Antibody interactions with a DUF4440 domain-containing protein

The starting design is an antibody Fv that sits against the exposed strands and neighboring helices of a DUF4440 domain-containing protein from Acidobacteriota. None of the binders described here has been made or assayed, and all structures and binding effects are computed.

Target sequence: MATTPSYDNGREEIRLLVKKINDAWLDCPPQKIAAILGQYFDDEIVMKGAAFKNMGRGKSMCIKSYQDFVQQADIRECTISEPDIDIFDDTATATYSWDMVYTMNRKTYHEGGYDLFVFARKQGRWLAVWRAVLPGSRLEQLKAVPHY

Starting design: VH: DVQLQESGPSLVKPSQTLSLTCSVTGDSNRGVQRSWIRKFPGNRLEYMGYVQKNGRTKYNPSLKSRISITRDTSKNQYYLDLNSVTTEDTATYYCANGRGVYWGQGTLVTVSA VL: DIVLTQSPATLSVTPGNSVSLSCRASQSVDDELHWYQQKSHESPRLLIKAIDVLESGIPSRFSGSGSGTDFTLSINSVETEDFGMYFCQQDGTSLVTFGGGTKLEIK

The two are predicted to dock like this:
């Protein structure tokens, strides 16, 4: 057995949280996004963008980033990978990729990227305390580099 | 896999509202949009519009005053309502998911007195 | 609206021969040009997306090419299963539009 049942249950909890977060902005009316995401985000959540640039702190700022995107973009397709999850006592990380086709300002974009969440267990509940949204890489052709 | 199935009347009288249901099974993450497309006699296809899971809609401007596309998230269904139909609305109606990867089998709707 | 003009309207071919179907857009659609096949009594099927990317499960005898406003669907060595209607479609702007179609029929 590579893991314990308690570790596996914790990973399943985090997997479900990631799914609920993404279902909120993909499936819910814009007006309901804040109420739903507010259940999963810590009040002092930290948000990072490309190159881990500091994008702000606070639940409202993080939720606004989701709301702004869905209000500006006409999402045609969205694929989100299964998250890779690690549990370290009361801390968890989740990383996953996403690929989207969307139209914004009368132009269609094909964009991929990565989300990284850090969750902390607080008062018996997992809350997102840290998030990075990283742009996709043109490095999908890394196999073309010299072998080492 | 995702399956889509159209249902509704095959005959509608002029001036009435054409109402169709699309039932979706085998839920897919490939498409956020739930679309209606129709094929006229003579093989011309027309994109009618979509509804997204979040309730956002977009309609073909030629139909904007007459069309409504809605969804029931609890039933995994979405609907087409086309008001004030004429014989020129006779067509095979398809529901589709994503960028057209999954299509229903189509339902012929005839508008005739 | 972006108008897609397909030619020819009908193309008669003997199985084993190769064909090319044309789609011309009234404005640039960048790479958001797609090809669908519809056989008799079937729903449309996506063949090629983004000009030249073959959809999973589609035979390699199908290929797409073009840029800007002029696009081509090619079928190398047509098989009897290939007869039917072929449509181009664009979704690069605010409204999806389809071409008028090319009927591929047995000569």
């Amino acid at each position: 057995m590579a893991t314990t049942p308690s570790y596996d249950n914790g990973r399943e909890e985090i997997r479900l949280l990631v799914k609920k977060i993404n279902d909120a902005w993909l499936d819910c009316p814009p007006q309901k996004i804040a109420a739903i995401l507010g259940q999963y985000f810590d009040d002092e959540i930290v948000m990072k963008g490309a190159a881990f640039k500091n994008m702000g702190r606070g639940k409202s700022m993080c939720i606004k980033s989701y709301q702004d995107f869905v209000q500006q973009a006409d999402i045609r397709e969205c694929t989100i990978s299964e998250p890779d999850i690690d549990i370290f006592d009361d801390t968890a990380t989740a990383t996953y990729s996403w690929d989207m086709v969307y139209t914004m300002n009368r132009k269609t974009y094909h964009e991929g990227g990565y989300d990284l969440f850090v969750f902390a267990r607080k008062q018996g509940r997992w809350l997102a305390v840290w998030r990075a949204v990283l742009p996709g890489s043109r490095l999908e052709q890394l196999k073309a580099v010299p072998h080492y | 896999d995702v399956q889509l199935q159209e249902s509704g009347p095959s005959l509608v009288k002029p001036s009435q509202t054409l109402s169709l249901t699309c039932s979706v099974t085998g839920d897919s993450n490939r498409g956020v949009q739930r679309s209606w497309i129709r094929k006229f006699p003579g093989n011309r296809l027309e994109y009618m519009g979509y509804v997204q899971k979040n309730g956002r809609t977009k309609y073909n401007p030629s139909l904007k005053s007459r069309i409504s596309i809605t969804r029931d998230t609890s039933k995994n269904q979405y609907y087409l309502d086309l008001n004030s139909v004429t014989t020129e609305d006779t067509a095979t109606y398809y529901c589709a998911n994503g960028r057209g990867v999954y299509w229903g089998q189509g339902t012929l709707v005839t508008v005739s007195a | 609206d972006i108008v897609l003009t397909q030619s020819p309207a009908t193309l008669s071919v003997t199985p084993g021969n190769s064909v090319s179907l044309s789609c011309r857009a009234s404005q640039s659609v960048d790479d958001e040009l797609h090809w669908y096949q519809q056989k008799s009594h079937e729903s449309p099927r996506l063949l090629i997306k983004a000009i030249d990317v073959l959809e999973s499960g589609i035979p390699s005898r199908f290929s797409g090419s073009g840029s800007g406003t002029d696009f081509t669907l090619s079928i190398n060595s047509v098989e009897t299963e290939d007869f039917g209607m072929y449509f181009c479609q664009q979704d690069g702007t605010s409204l999806v539009t389809f071409g008028g179609g090319t009927k591929l029929e047995i000569k």

Numbering is sequential along each chain. Antibody residues are marked heavy or light, and unmarked residues belong to the target. Heavy CDR-H1 lies along the strand from Ile75 to Cys78, CDR-H2 reaches Asp74 and the helical residues Asp27 and Val70, and heavy Arg99 pairs with Glu77. The light chain meets Arg76, Thr108 and His110. Each candidate is built on, and compared with, the best design so far, called the working design.

With heavy K53R + light D31N + light G92V, the binder is predicted to hold the target more firmly. Heavy Lys53 only packs against Asp27, whereas arginine forms salt bridges with Asp23 and Asp27 and also rests on Leu26. Its broad guanidinium group plausibly suits two acids on one helix face. Light position 31 remains out of steady contact, and light Val92 keeps the backbone hydrogen bond to Thr108. No mutation can be credited alone, and all three enter the working design.

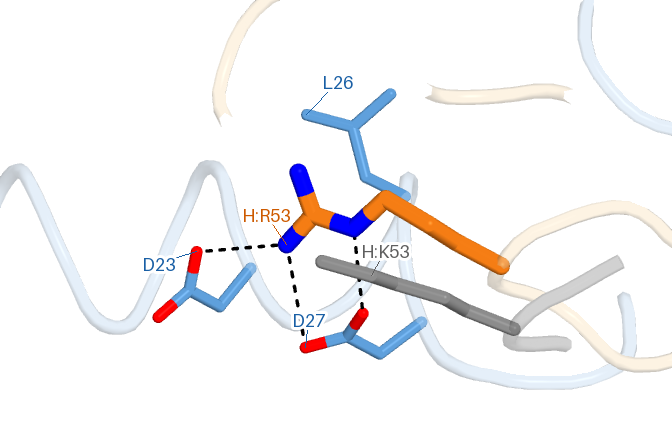
Heavy K53R beside Asp23, Leu26 and Asp27, with the old side chain gray, the new one orange and target residues blue. Dashes in these pictures mark polar contacts in a single prediction; the text follows the consensus of the predictions, so the two can differ.

Against the target, heavy N54Q + light L95F makes for a worse predicted binder. Heavy Gln54 retains the asparagine's backbone bond to Leu26 and its packing on Asp27 and Cys28, while neither residue at light position 95 makes steady contact. A salt bridge from light Asp30 to Lys107 disappears, but the mutated sites offer no clear explanation. The pair is dropped.

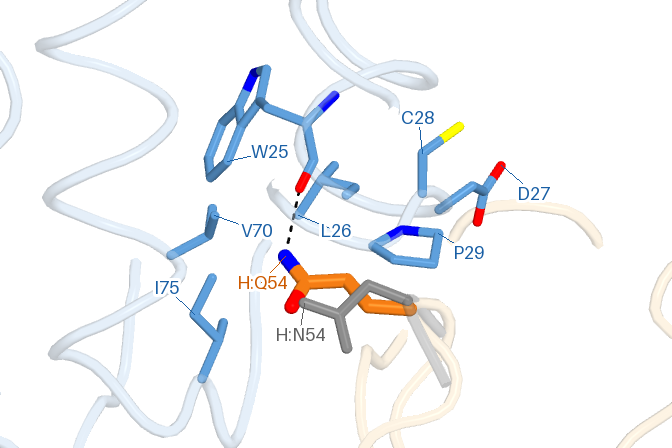
Heavy N54Q near Leu26, Asp27 and Cys28.

The predicted effect of heavy Q52Y + heavy R56K + light S94G on binding is a large reduction. All three original side chains engage Asp74, and heavy Arg56 also bonds to the backbone of Val70 and Ala73. The candidate cannot be placed reliably on the target, so its contacts are unknown, although disruption around Asp74 is a reasonable suspicion. The working design stands.

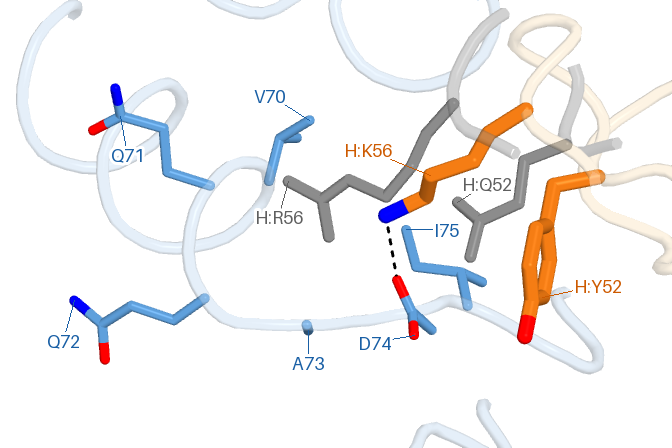
Heavy R56K and Q52Y with the target segment from Val70 to Ile75.

When light D91G is modeled, the complex is stabilized. The aspartate's initial salt bridge with Arg76 is already absent from the working design, leaving a backbone bond to Thr108. Glycine keeps that bond and adds one to Arg76, perhaps because it frees the loop to adjust and removes a poorly used charge. The mutation is retained, despite the loss of the bridge between light Asp30 and Lys107.

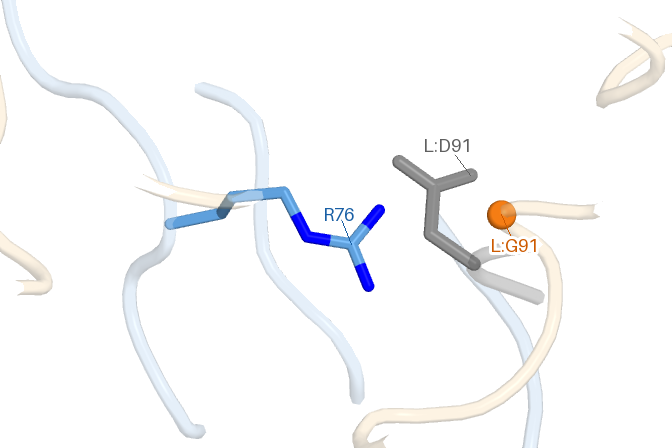
Light D91G beside Arg76.

The expected outcome of heavy R99L + light S94G is a loss of binding. Leucine packs against Arg76, Glu77 and Val101 but cannot replace the arginine's salt bridge with Glu77. Glycine gives up the serine's hydrogen bond to Thr103, and light Gly91 and Val92 lose their backbone bonds to Thr108. Nonpolar contact seems a poor exchange for these interactions, and neither mutation is kept.

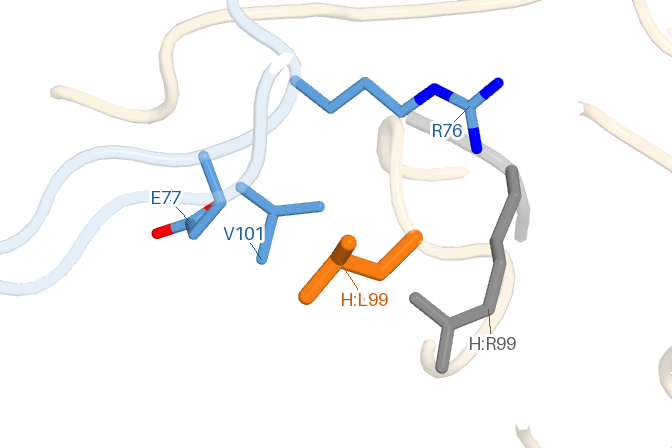
Heavy R99L among Arg76, Glu77 and Val101.

When light E32S is introduced, predicted binding is greatly weakened. The glutamate in CDR-L1 lies against Thr108 and His110 and hydrogen-bonds to the histidine, whereas serine only grazes Thr108. Around Asp74, light Ser94 gains a bond and heavy Lys58 loses a salt bridge. This single mutation suggests that the site needs glutamate's reach and hydrogen-bond acceptor, and it is discarded.

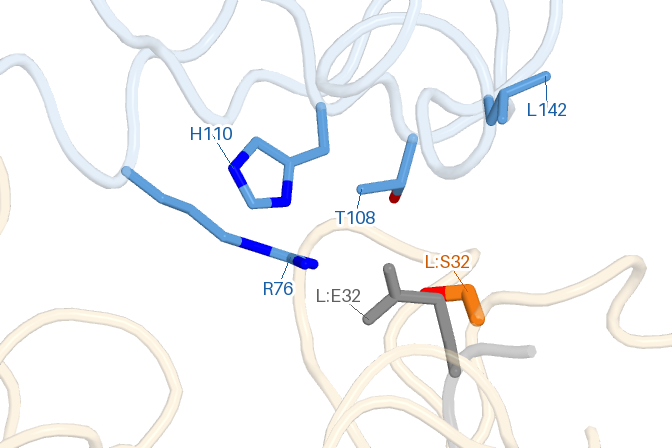
Light E32S near Arg76, Thr108 and His110.

With heavy Q52F + light E32S, the modeled binder holds the target less firmly. Phenylalanine trades the glutamine's contact with Asp74 and bond to the Ile75 backbone for packing on Leu26 and Ile75, while heavy Gln33 takes up a bond to that backbone. Light Ser32 again fails to reach His110. The loss is smaller than with light E32S alone, so the ring may suit this hydrophobic patch, but the pair is not adopted.

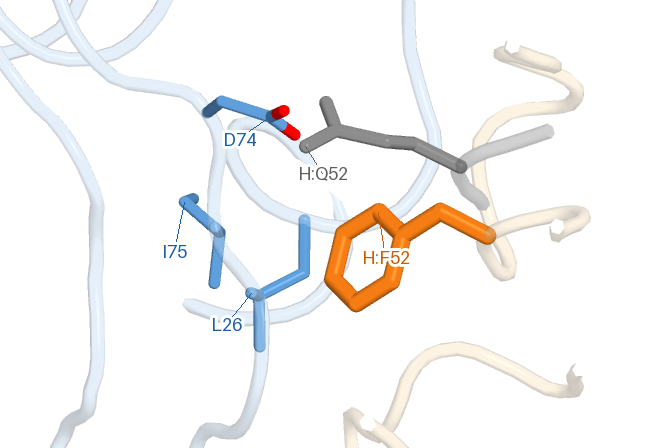
Heavy Q52F beside Leu26, Asp74 and Ile75.

Heavy R99L + light S94G + light L95I makes for a worse binder in the model. Heavy Leu99 packs on Glu77 and Val101 and bonds to Glu77 through its backbone, but the salt bridge is again lost, as is the bond from light Ser94 to Thr103. Light Ile95, like the leucine, makes no steady contact and does not rescue the other two mutations. The working design is unchanged.

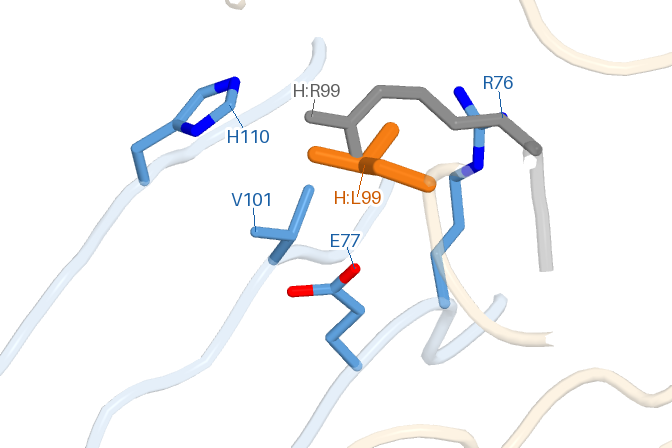
Heavy R99L near Arg76, Glu77 and Val101, with the old binder laid onto the new pose.

The computed effect of heavy G31L + heavy V101S on binding is an improvement. Heavy Gly31 scarcely meets Arg76, whereas leucine packs on Glu77; heavy position 101 gives up only a glancing contact with Glu77. Heavy Val32 now pairs backbone to backbone with Arg76, heavy Gln33 bonds to Arg76, and heavy Asn97 bonds to Glu77. A closer fit along the strand appears to outweigh losses that include contacts with Asp74. Both mutations are carried forward, their separate contributions unresolved.

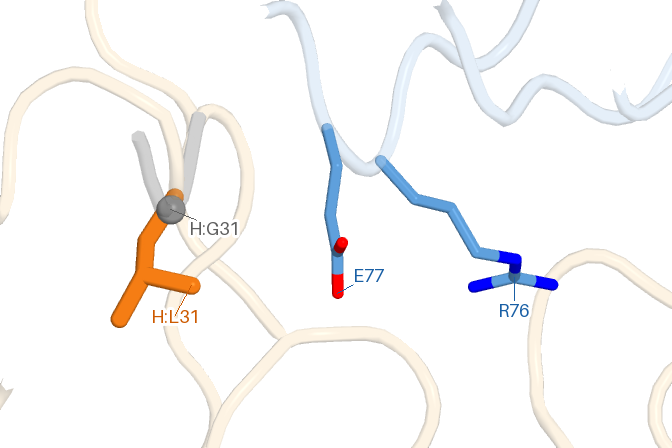
Heavy G31L beside Arg76 and Glu77.

When heavy Q52H + heavy R56K is modeled, the complex is strongly destabilized. Histidine preserves the bond to the Ile75 backbone. Lysine, however, merely brushes Ala73, where arginine both bonds to the Val70 backbone and pairs with Asp74. CDR-H1 also loses backbone bonds to Arg76 and Cys78. Positive charge alone seems insufficient at heavy position 56, although the histidine may share responsibility. The candidate is set aside.

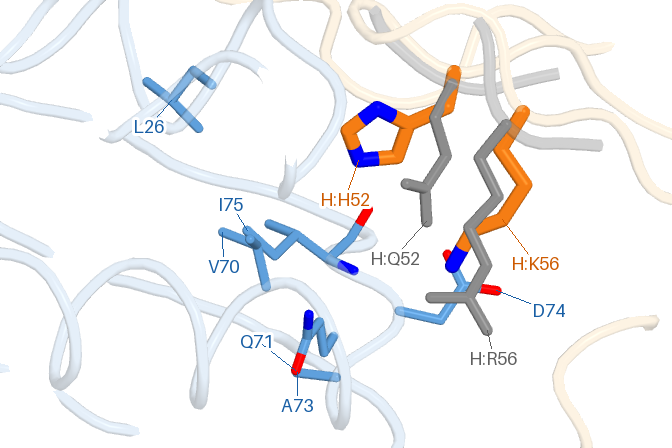
Heavy R56K and Q52H near Val70, Ala73, Asp74 and Ile75.

The predicted outcome of heavy V32Y + light E32H is a loss of binding. Heavy Val32 fits along Ile75 to Cys78, whereas tyrosine packs on Leu26 and Ile75, and the backbone pairing of CDR-H1 with the strand is lost. The ring may be too bulky for that fit. Light His32 bonds to the Thr108 backbone instead of His110. Neither mutation is retained.

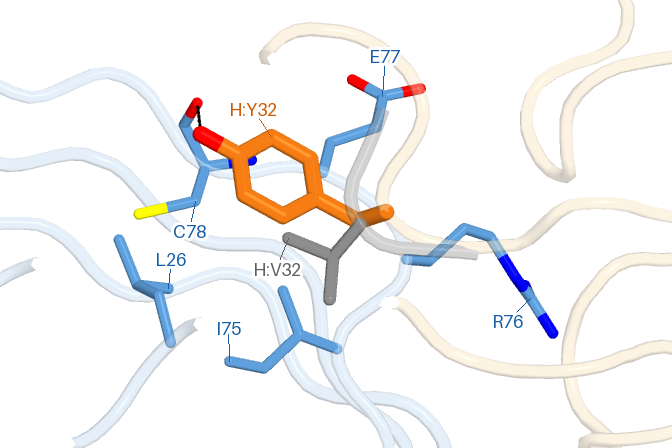
Heavy V32Y with Leu26 and the strand from Ile75 to Cys78.

When heavy Y50L + heavy R56F is introduced, binding is predicted to weaken sharply. Leucine loses the tyrosine's hydrogen bond to Asp74, and phenylalanine rests on Pro30 in place of the arginine's bonds to Asp74 and Val70. Heavy Gln52 also releases Ile75. Hydrophobic side chains cannot satisfy a carboxylate, which probably explains much of the decline. The working design stands.

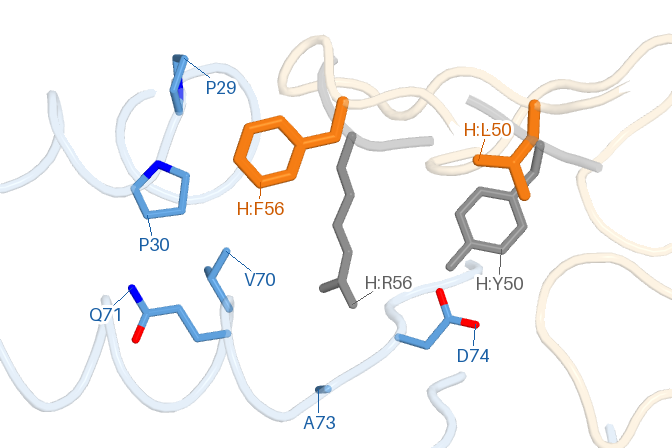
Heavy R56F and Y50L near Pro30, Val70 and Asp74.

With heavy L31I + heavy Y50N, the binder is expected to hold the target far less firmly. Isoleucine, branched nearer the backbone, only skims Arg76 and Glu77, where leucine packs on Glu77. Asparagine is polar but apparently too short to reach Asp74 as tyrosine does. Heavy Gln33 and Gln52 lose bonds to the strand as well, and the pair is dropped.

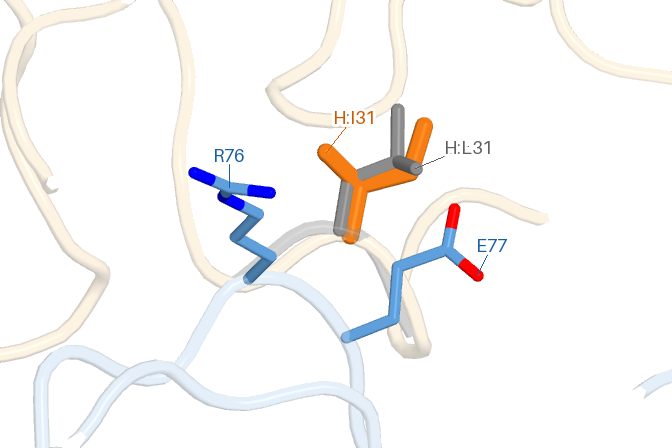
Heavy L31I beside Arg76 and Glu77.

Heavy Q52H + light S94G + light V96A makes for a much worse predicted binder. This time histidine loses the bond to Ile75 and makes only marginal contact. Glycine forfeits the serine's bonds to Asp74 and Arg76, and alanine loses a faint contact with Arg76. Light Glu32 gains a salt bridge with Arg76, but CDR-H1 loses backbone bonds to the strand. The cause cannot be assigned to one mutation, and none is kept.

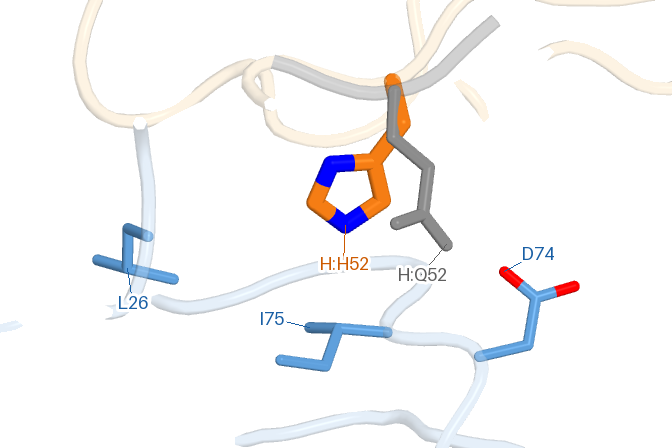
Heavy Q52H near Leu26, Asp74 and Ile75.

The modeled effect of light E32R on binding is a reduction. Arginine still packs on Thr108 and bonds to its backbone, but the bond to His110 is gone, and heavy Gln33, heavy Arg99 and light Ser94 lose contacts with Arg76. Length evidently does not replace the carboxylate, and a positive charge near Arg76 may be unfavorable. Glutamate stays.

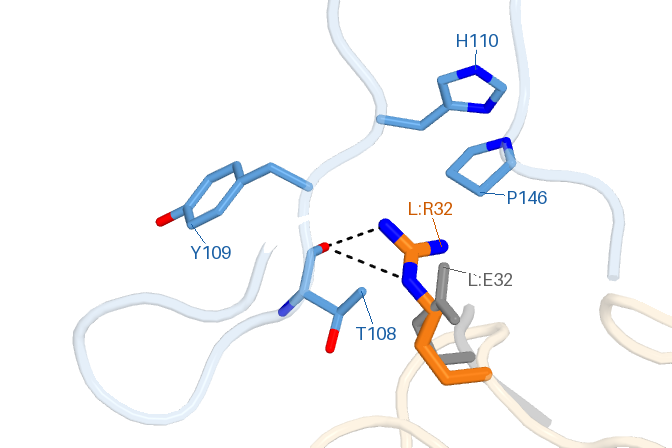
Light E32R beside Thr108 and His110.

The best design overall therefore carries heavy G31L + K53R + V101S and light D31N + D91G + G92V. It is predicted to bind far better than the starting design, with moderate confidence in the modeled interface.

Final design: VH: DVQLQESGPSLVKPSQTLSLTCSVTGDSNRLVQRSWIRKFPGNRLEYMGYVQRNGRTKYNPSLKSRISITRDTSKNQYYLDLNSVTTEDTATYYCANGRGSYWGQGTLVTVSA VL: DIVLTQSPATLSVTPGNSVSLSCRASQSVDNELHWYQQKSHESPRLLIKAIDVLESGIPSRFSGSGSGTDFTLSINSVETEDFGMYFCQQGVTSLVTFGGGTKLEIK

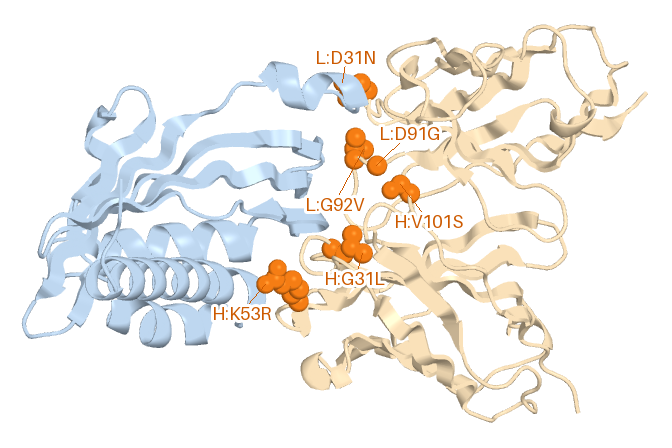
The final complex, with the target pale blue, the binder pale orange and side chains that differ from the start shown as orange spheres.

The predictions favor a binder that follows the strand from Asp74 to Cys78, with leucine at heavy position 31 and compact valine at heavy 32 accompanying backbone pairing to Arg76 and Cys78. Asp74 is best served by hydrogen-bond donors, namely heavy Tyr50, heavy Arg56 and light Ser94, with heavy Gln52 bonding to the adjacent Ile75 backbone. Arginine at heavy 53 suits Asp23 and Asp27, and arginine appears preferable to leucine at heavy 99, beside Arg76 and Glu77. In the light chain, the single mutations give the clearest guidance: glutamate at 32 for Thr108 and His110, and glycine at 91, where the backbone makes the contact. The models disfavor shortening or removing the polar groups around Asp74, crowding the strand pairing, and giving up the bond to His110.